# Side-chain substitutions in a minibinder against Homer protein homolog 1

The target was Homer protein homolog 1 from Protostomia.

Target sequence: MTKDCAKMGEQPIFTTKAHVFHIDPKTKRSWVPASSQAVNVSFFFDSTRNLYRIISVEGSKAVINSTITPNMTFTKTSQKFGQWSDIRANTVYGLGFASEPELNKLFDLSFKRDFKQK

Starting binder sequence: MAKFSKKEFIDLMLEAMMFFIDEMENGSDEEEFRRRFSKFGNKKFNRIAIKAFKKARKALKNSKGSDKSEIIMEALEIFMEKFYDELEEEQ

All structures and changes in binding described here were computed, not measured.

## Binder positions facing the target's W31

Trial 1 made the substitution Y84->E in helix 4 of the binder. The tyrosine had packed against the target's S30 and formed a hydrogen bond to the backbone of its W31. Compared with the starting design, the variant was predicted to bind far worse. It could not be placed reliably on the target, so the glutamate's contacts were unknown. Tyrosine offers a broad ring tipped by a hydrogen-bond donor, and the likely problem was that glutamate supplied neither.

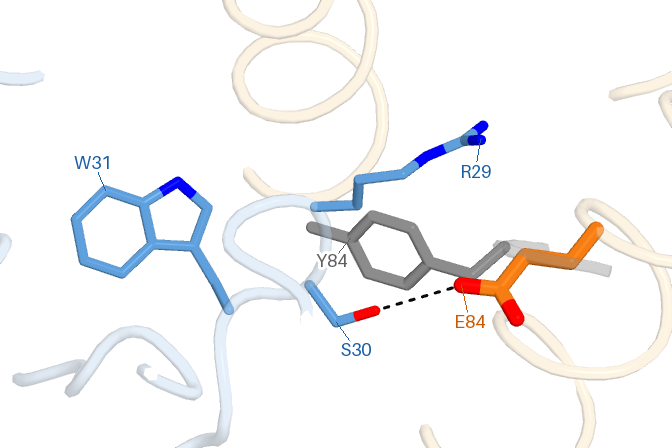
The binder's Y84->E beside target residues R29, S30 and W31, with the old side chain gray, the new one orange and the target's residues blue. Throughout, dashed lines are the polar contacts of just the one model drawn; only those that persist from model to model count as bonds in the text.

Trial 2, again from the starting design, tested L14->E in helix 1. The leucine had rested against the target's aromatic residues F21, W31 and F81. Introduced into the binder, the glutamate lowered the predicted affinity. No dependable model of the complex emerged. A carboxylate pressed among aromatic rings gives up its surrounding water and gains little in return, which probably explained the loss.

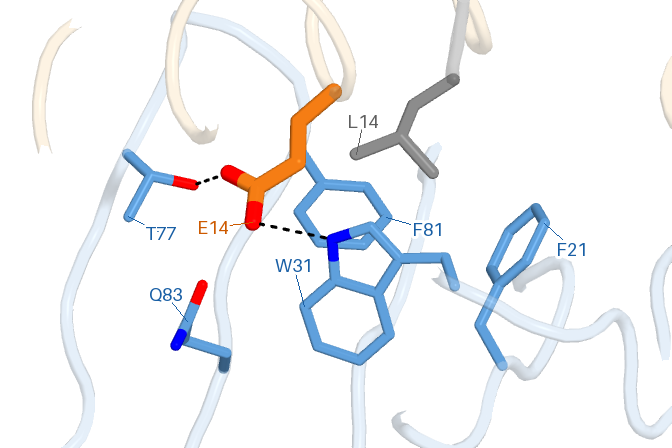
The binder's L14->E with target residues F21, W31, T77, F81 and Q83.

Trial 3 put Y84->D into the starting design, replacing the tyrosine that touched the target's S30 and the backbone of W31. This substitution was expected to weaken the complex greatly. The binding arrangement was again uncertain. Aspartate is even shorter than glutamate and likewise cannot donate a hydrogen bond when charged. Although the target's positively charged R29 lay nearby, neither acid appeared able to make up for the tyrosine.

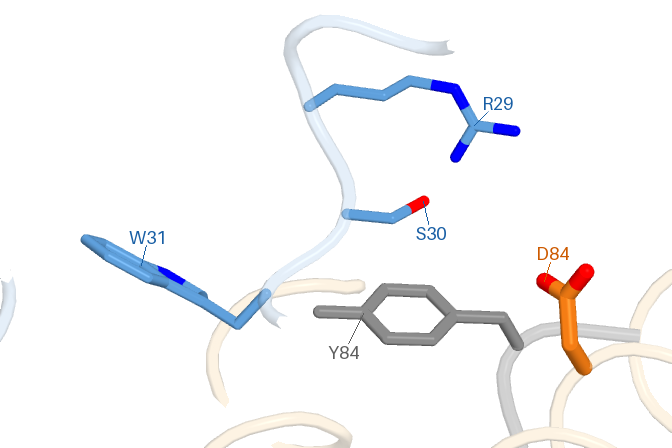
The binder's Y84->D, overlaid on the earlier design's pose, with target residues R29, S30 and W31.

## The target's stretch from P33 to Q37

Trial 4 tested M73->Y in helix 4 of the starting design. The methionine had lain across the target's P33, A34 and S36, where a strand runs into a loop. The predicted effect on binding was strongly unfavorable. The variant had no trustworthy position on the target. Methionine is slender and can bend to follow a surface, whereas tyrosine's wide, rigid ring may have been unable to fit between the helix and this stretch.

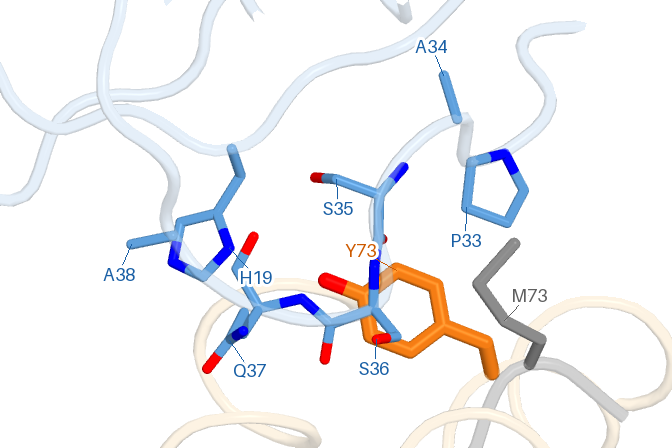
The binder's M73->Y, overlaid on the earlier design's pose, with target residues including P33, A34, S35 and S36.

Trial 5 made the substitution E25->N in helix 1, where the glutamate had only grazed the target's Q37. Predicted engagement of the target improved over the starting design, and this variant became the best design so far. The asparagine formed a hydrogen bond to the backbone of the target's S36, while the binder's I21 lost its contact with Q37. A short, neutral amide can both donate and accept hydrogen bonds, and here it seemed to have the right reach for the loop backbone. N25 was carried forward.

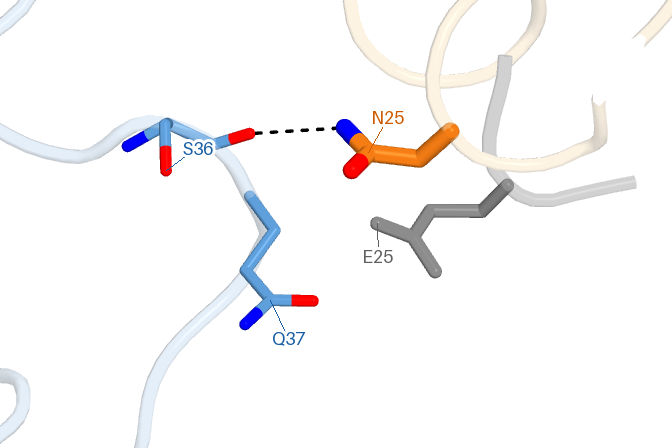
The binder's E25->N with target residues S36 and Q37.

Trial 6 added L76->N to that design, replacing a helix 4 leucine that sat against the target's P33. The asparagine form of the binder was predicted to grip the target less tightly, and L76 stayed. The new side chain still touched P33, so the difference probably lay in the chemistry of the contact. The ring of proline presents a hydrocarbon surface with no hydrogen-bond partner for an amide. Asparagine is also less comfortable within a helix than leucine.

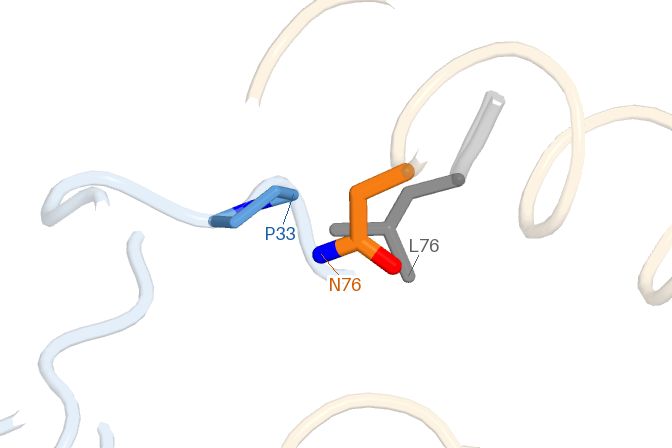
The binder's L76->N with target residue P33.

## Helix 1 and the target's aromatic residues

Trial 7 tested L14->F, exchanging the leucine that contacted the target's F21, W31 and F81. Against the best design so far, which carried N25, the prediction was for far worse binding. The complex could not be modelled with confidence. Phenylalanine kept the position hydrophobic but made it larger and flatter. Together with the glutamate result, this suggested that the site needed both a nonpolar side chain and something close to leucine's size and shape.

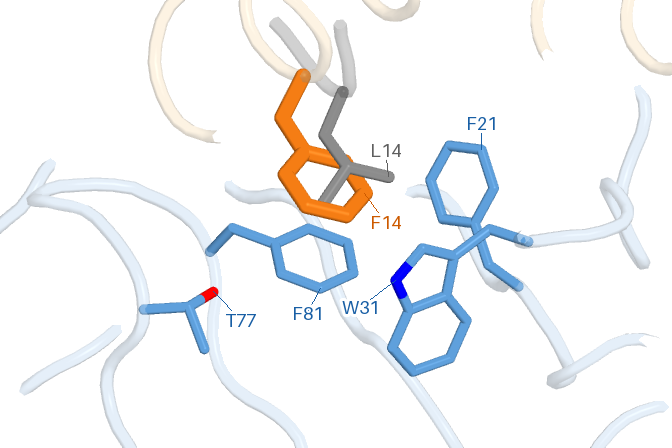
The binder's L14->F with target residues F21, W31, T77 and F81.

Trial 8 made the substitution I21->K on the same background. In that design the isoleucine had packed against the target's H19 and S36. Placed in the binder, lysine reduced the predicted affinity sharply. No reliable bound structure was available to show where it went. A plausible reading was that a compact hydrophobic side chain had filled the space beside the histidine, and that a long, charged one fitted it poorly. The isoleucine was retained.

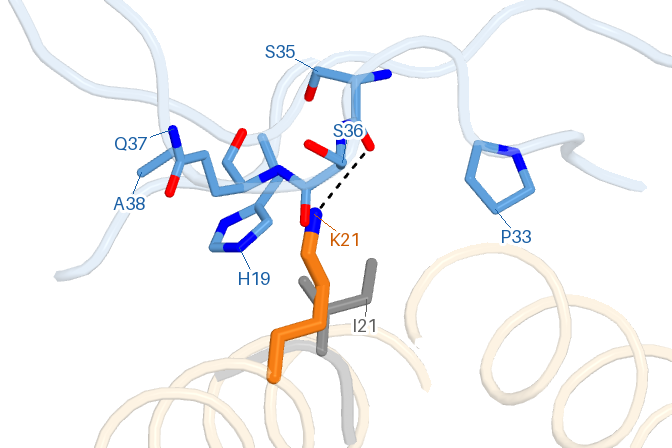
The binder's I21->K with target residues including H19, S35, S36 and Q37.

## Along the binder's helix 4

Trial 9 tested E77->R, at a binder position where the glutamate had made no persistent contact with the target. The substitution was expected to strengthen the complex, and it joined N25 in the best design so far. The arginine made no lasting contact either, although the binder's I21 regained its packing against the target's Q37. These contacts did not clearly explain the gain. Reversing a charge may have altered longer-range electrostatics or the way the binder's helices settled together.

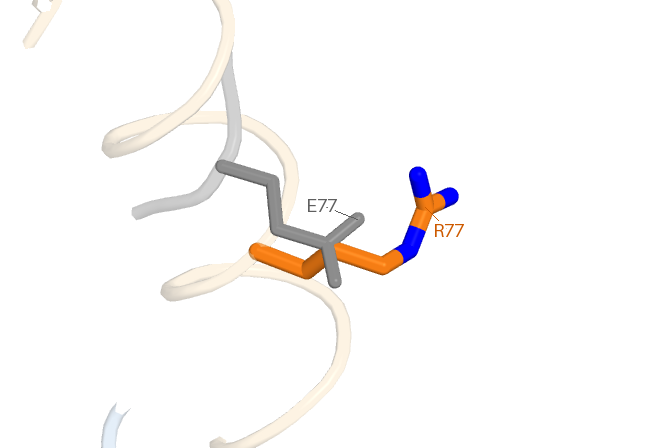
The binder's E77->R, with no target residue close enough to be drawn.

Trial 10 introduced M73->K into the design carrying N25 and R77. The methionine had by then covered the target's P33, A34, S35 and S36. The computed effect on binding was unfavorable, so M73 was kept. Lysine still touched S35 and S36, but it lost P33 and A34 and brought its positive charge close to the target's K61. Lost nonpolar packing and charge repulsion probably both contributed. Taken with the tyrosine result, this pointed to a position suited to a side chain that was both flexible and uncharged.

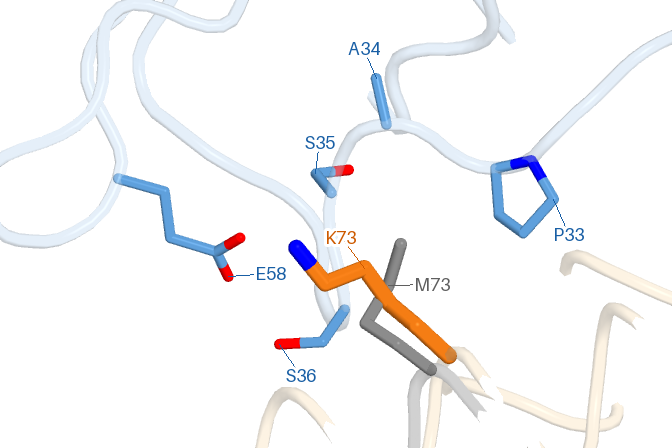
The binder's M73->K with target residues P33, A34, S35, S36 and E58.

Trial 11 made the substitution F79->L, replacing a phenylalanine that had no sustained contact with the target. Modelled engagement of the target improved relative to the best design so far, and L79 was carried forward with N25 and R77. The leucine also stayed clear of the target, so the interface contacts offered no explanation. A smaller hydrophobic side chain might have adjusted the binder's own packing, but that remained a conjecture.

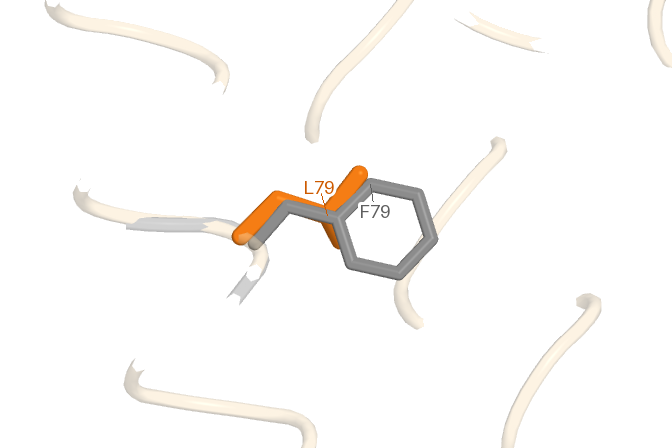
The binder's F79->L, with no target residue close enough to be drawn.

Trial 12 repeated Y84->E, now in the design carrying N25, R77 and L79. The tyrosine had kept its packing against the target's S30 and its hydrogen bond to the W31 backbone. The glutamate form was predicted to hold the target far less tightly and was not kept. As before, its placement on the target was unresolved. The substitutions gathered elsewhere had apparently not made the tyrosine's contacts dispensable.

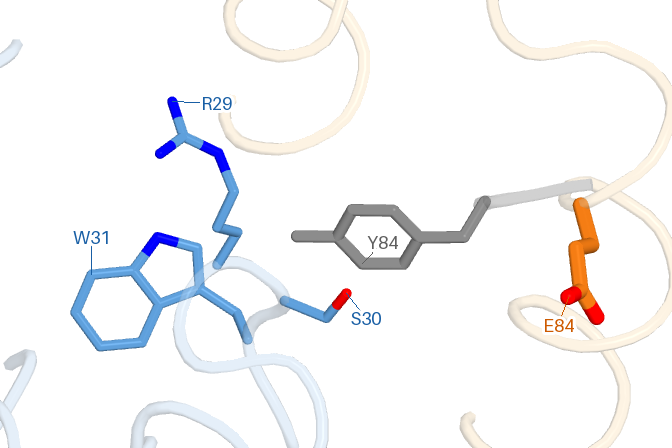
The binder's Y84->E, overlaid on the earlier design's pose, with target residues R29, S30 and W31.

## Helix 1 near the target's H19 and S36

Trial 13 tested M18->T. The binder's methionine had reached across the target's H19, F21 and G96. Relative to the best design so far, predicted binding was far worse, and the methionine stayed. The modelling gave no firm arrangement for the two chains. Because glycine has no side chain, G96 plausibly left room that a long, pliable methionine could fill. Threonine, being short, branched and partly polar, would probably have left much of that space empty.

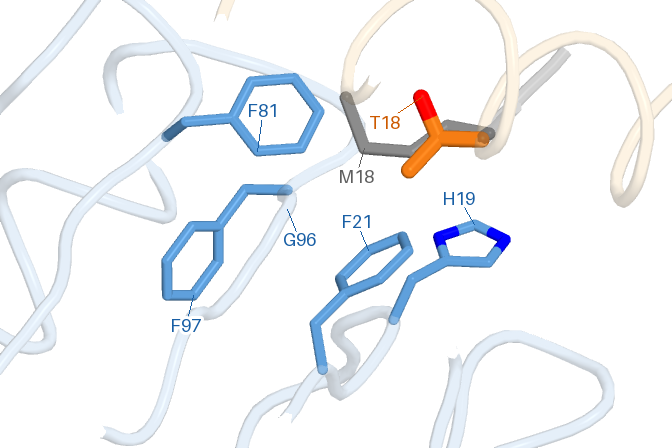
The binder's M18->T with target residues H19, F21, F81, G96 and F97.

Trial 14 made the substitution N25->F, replacing the asparagine that was hydrogen-bonded to the backbone of the target's S36. With phenylalanine in the binder, the computed affinity fell, and N25 remained. The ring packed against the target's Q37, but the hydrogen bond was gone. Asparagine had now outperformed both glutamate and phenylalanine in the predictions, suggesting that a well-placed bond to this loop mattered more than either charge or extra nonpolar surface.

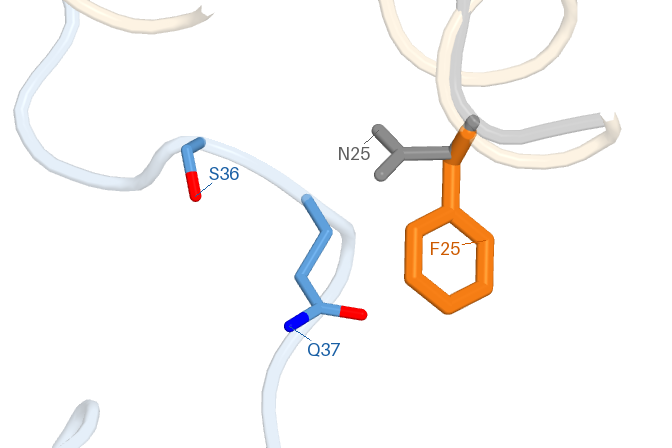
The binder's N25->F with target residues S36 and Q37.

## Helix 4 and the target's S30 to P33

Trial 15 tested L76->V, where the binder's leucine had rested on the target's P33. The substitution was expected to make the complex stronger, and V76 joined N25, R77 and L79 in the best design so far. Valine preserved the contact with P33, and the binder's neighboring R77 now packed against that proline as well. The shorter side chain may have let the helix sit more snugly there. Since asparagine had lowered predicted binding at this position, the benefit seemed to require a side chain that was nonpolar as well as compact.

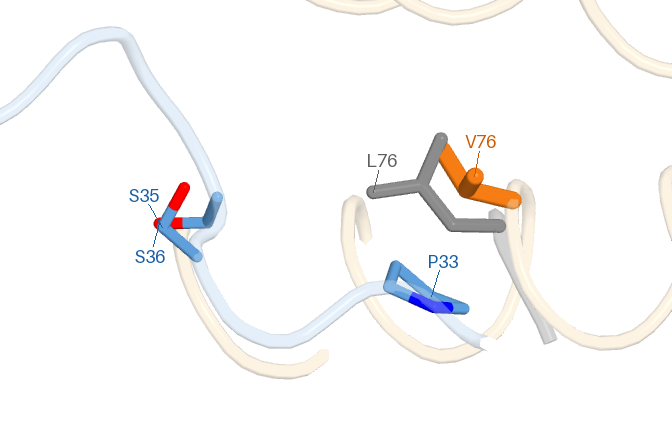
The binder's L76->V with target residues P33, S35 and S36.

Trial 16 introduced Y84->R into that design, replacing the tyrosine that contacted the target's S30 and the W31 backbone. Its predicted effect on binding was unfavorable, and Y84 was retained. The arginine found no stable contact with the target. Elsewhere, the binder's I21 gained a contact with S36, but its D11, R77 and M80 lost their packing against the target's S78, P33 and F21, respectively. Arginine is long and can donate hydrogen bonds, yet like the two acids it failed to replace tyrosine. The likely requirement was a rigid ring holding a hydroxyl in place, which may also have steadied more distant contacts.

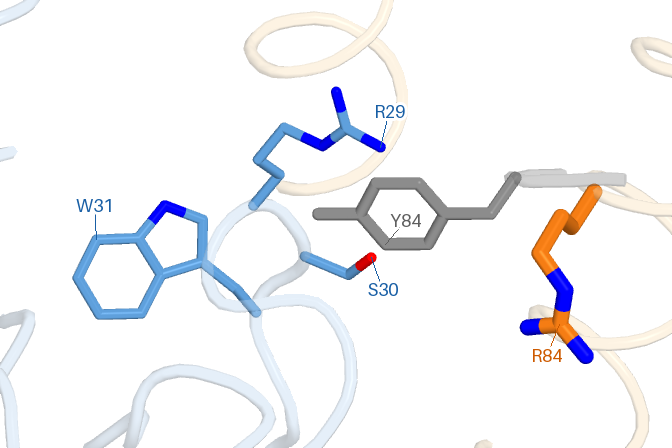
The binder's Y84->R with target residues R29, S30 and W31.

## What the predictions favored at this interface

The best design overall came from trial 15 and carried E25->N, L76->V, E77->R and F79->L. It was predicted to bind far better than the starting design, and its interface was modelled with confidence.

Final binder sequence: MAKFSKKEFIDLMLEAMMFFIDEMNNGSDEEEFRRRFSKFGNKKFNRIAIKAFKKARKALKNSKGSDKSEIIMEAVRILMEKFYDELEEEQ

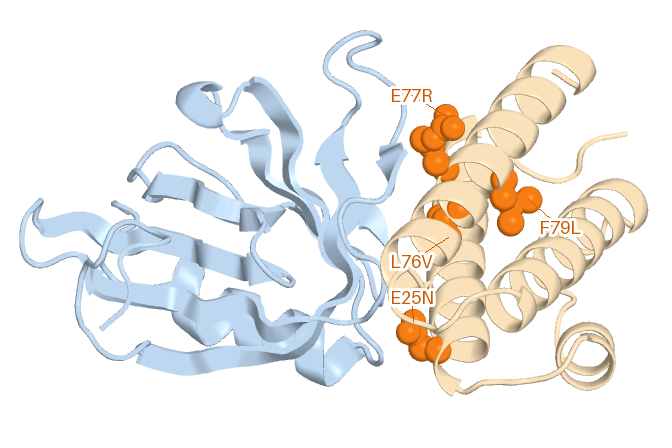
The whole final complex, with the target pale blue, the binder pale orange and the side chains that differ from the start shown as orange spheres.

On the binder's helix 1, the predictions favored well-fitted hydrophobic side chains: leucine at 14 against the target's F21, W31 and F81, methionine at 18 across H19, F21 and G96, and isoleucine at 21 beside H19. At position 25 they favored a small, neutral amide bonding to the target's S36 backbone.

On helix 4, they favored flexible methionine at 73 along the target's P33 to S36, compact valine at 76 on P33, and tyrosine at 84 against S30 and the W31 backbone. Arginine at 77 and leucine at 79 also helped predicted binding, for reasons the contacts left unclear. The binder's M17 and M80 added packing on the target's F21, while its K7, D22 and S69 hydrogen-bonded to the target's T77 backbone, H19 and S36, respectively, but these positions were never varied.

The predictions argued against charged side chains at binder positions 14, 21, 73 and 84, aromatic rings at 14, 25 and 73, and short polar replacements at 18 and 76. Overall, they favored nonpolar side chains sized to the target's aromatic and proline surface, flanked by hydrogen bonds to its backbone.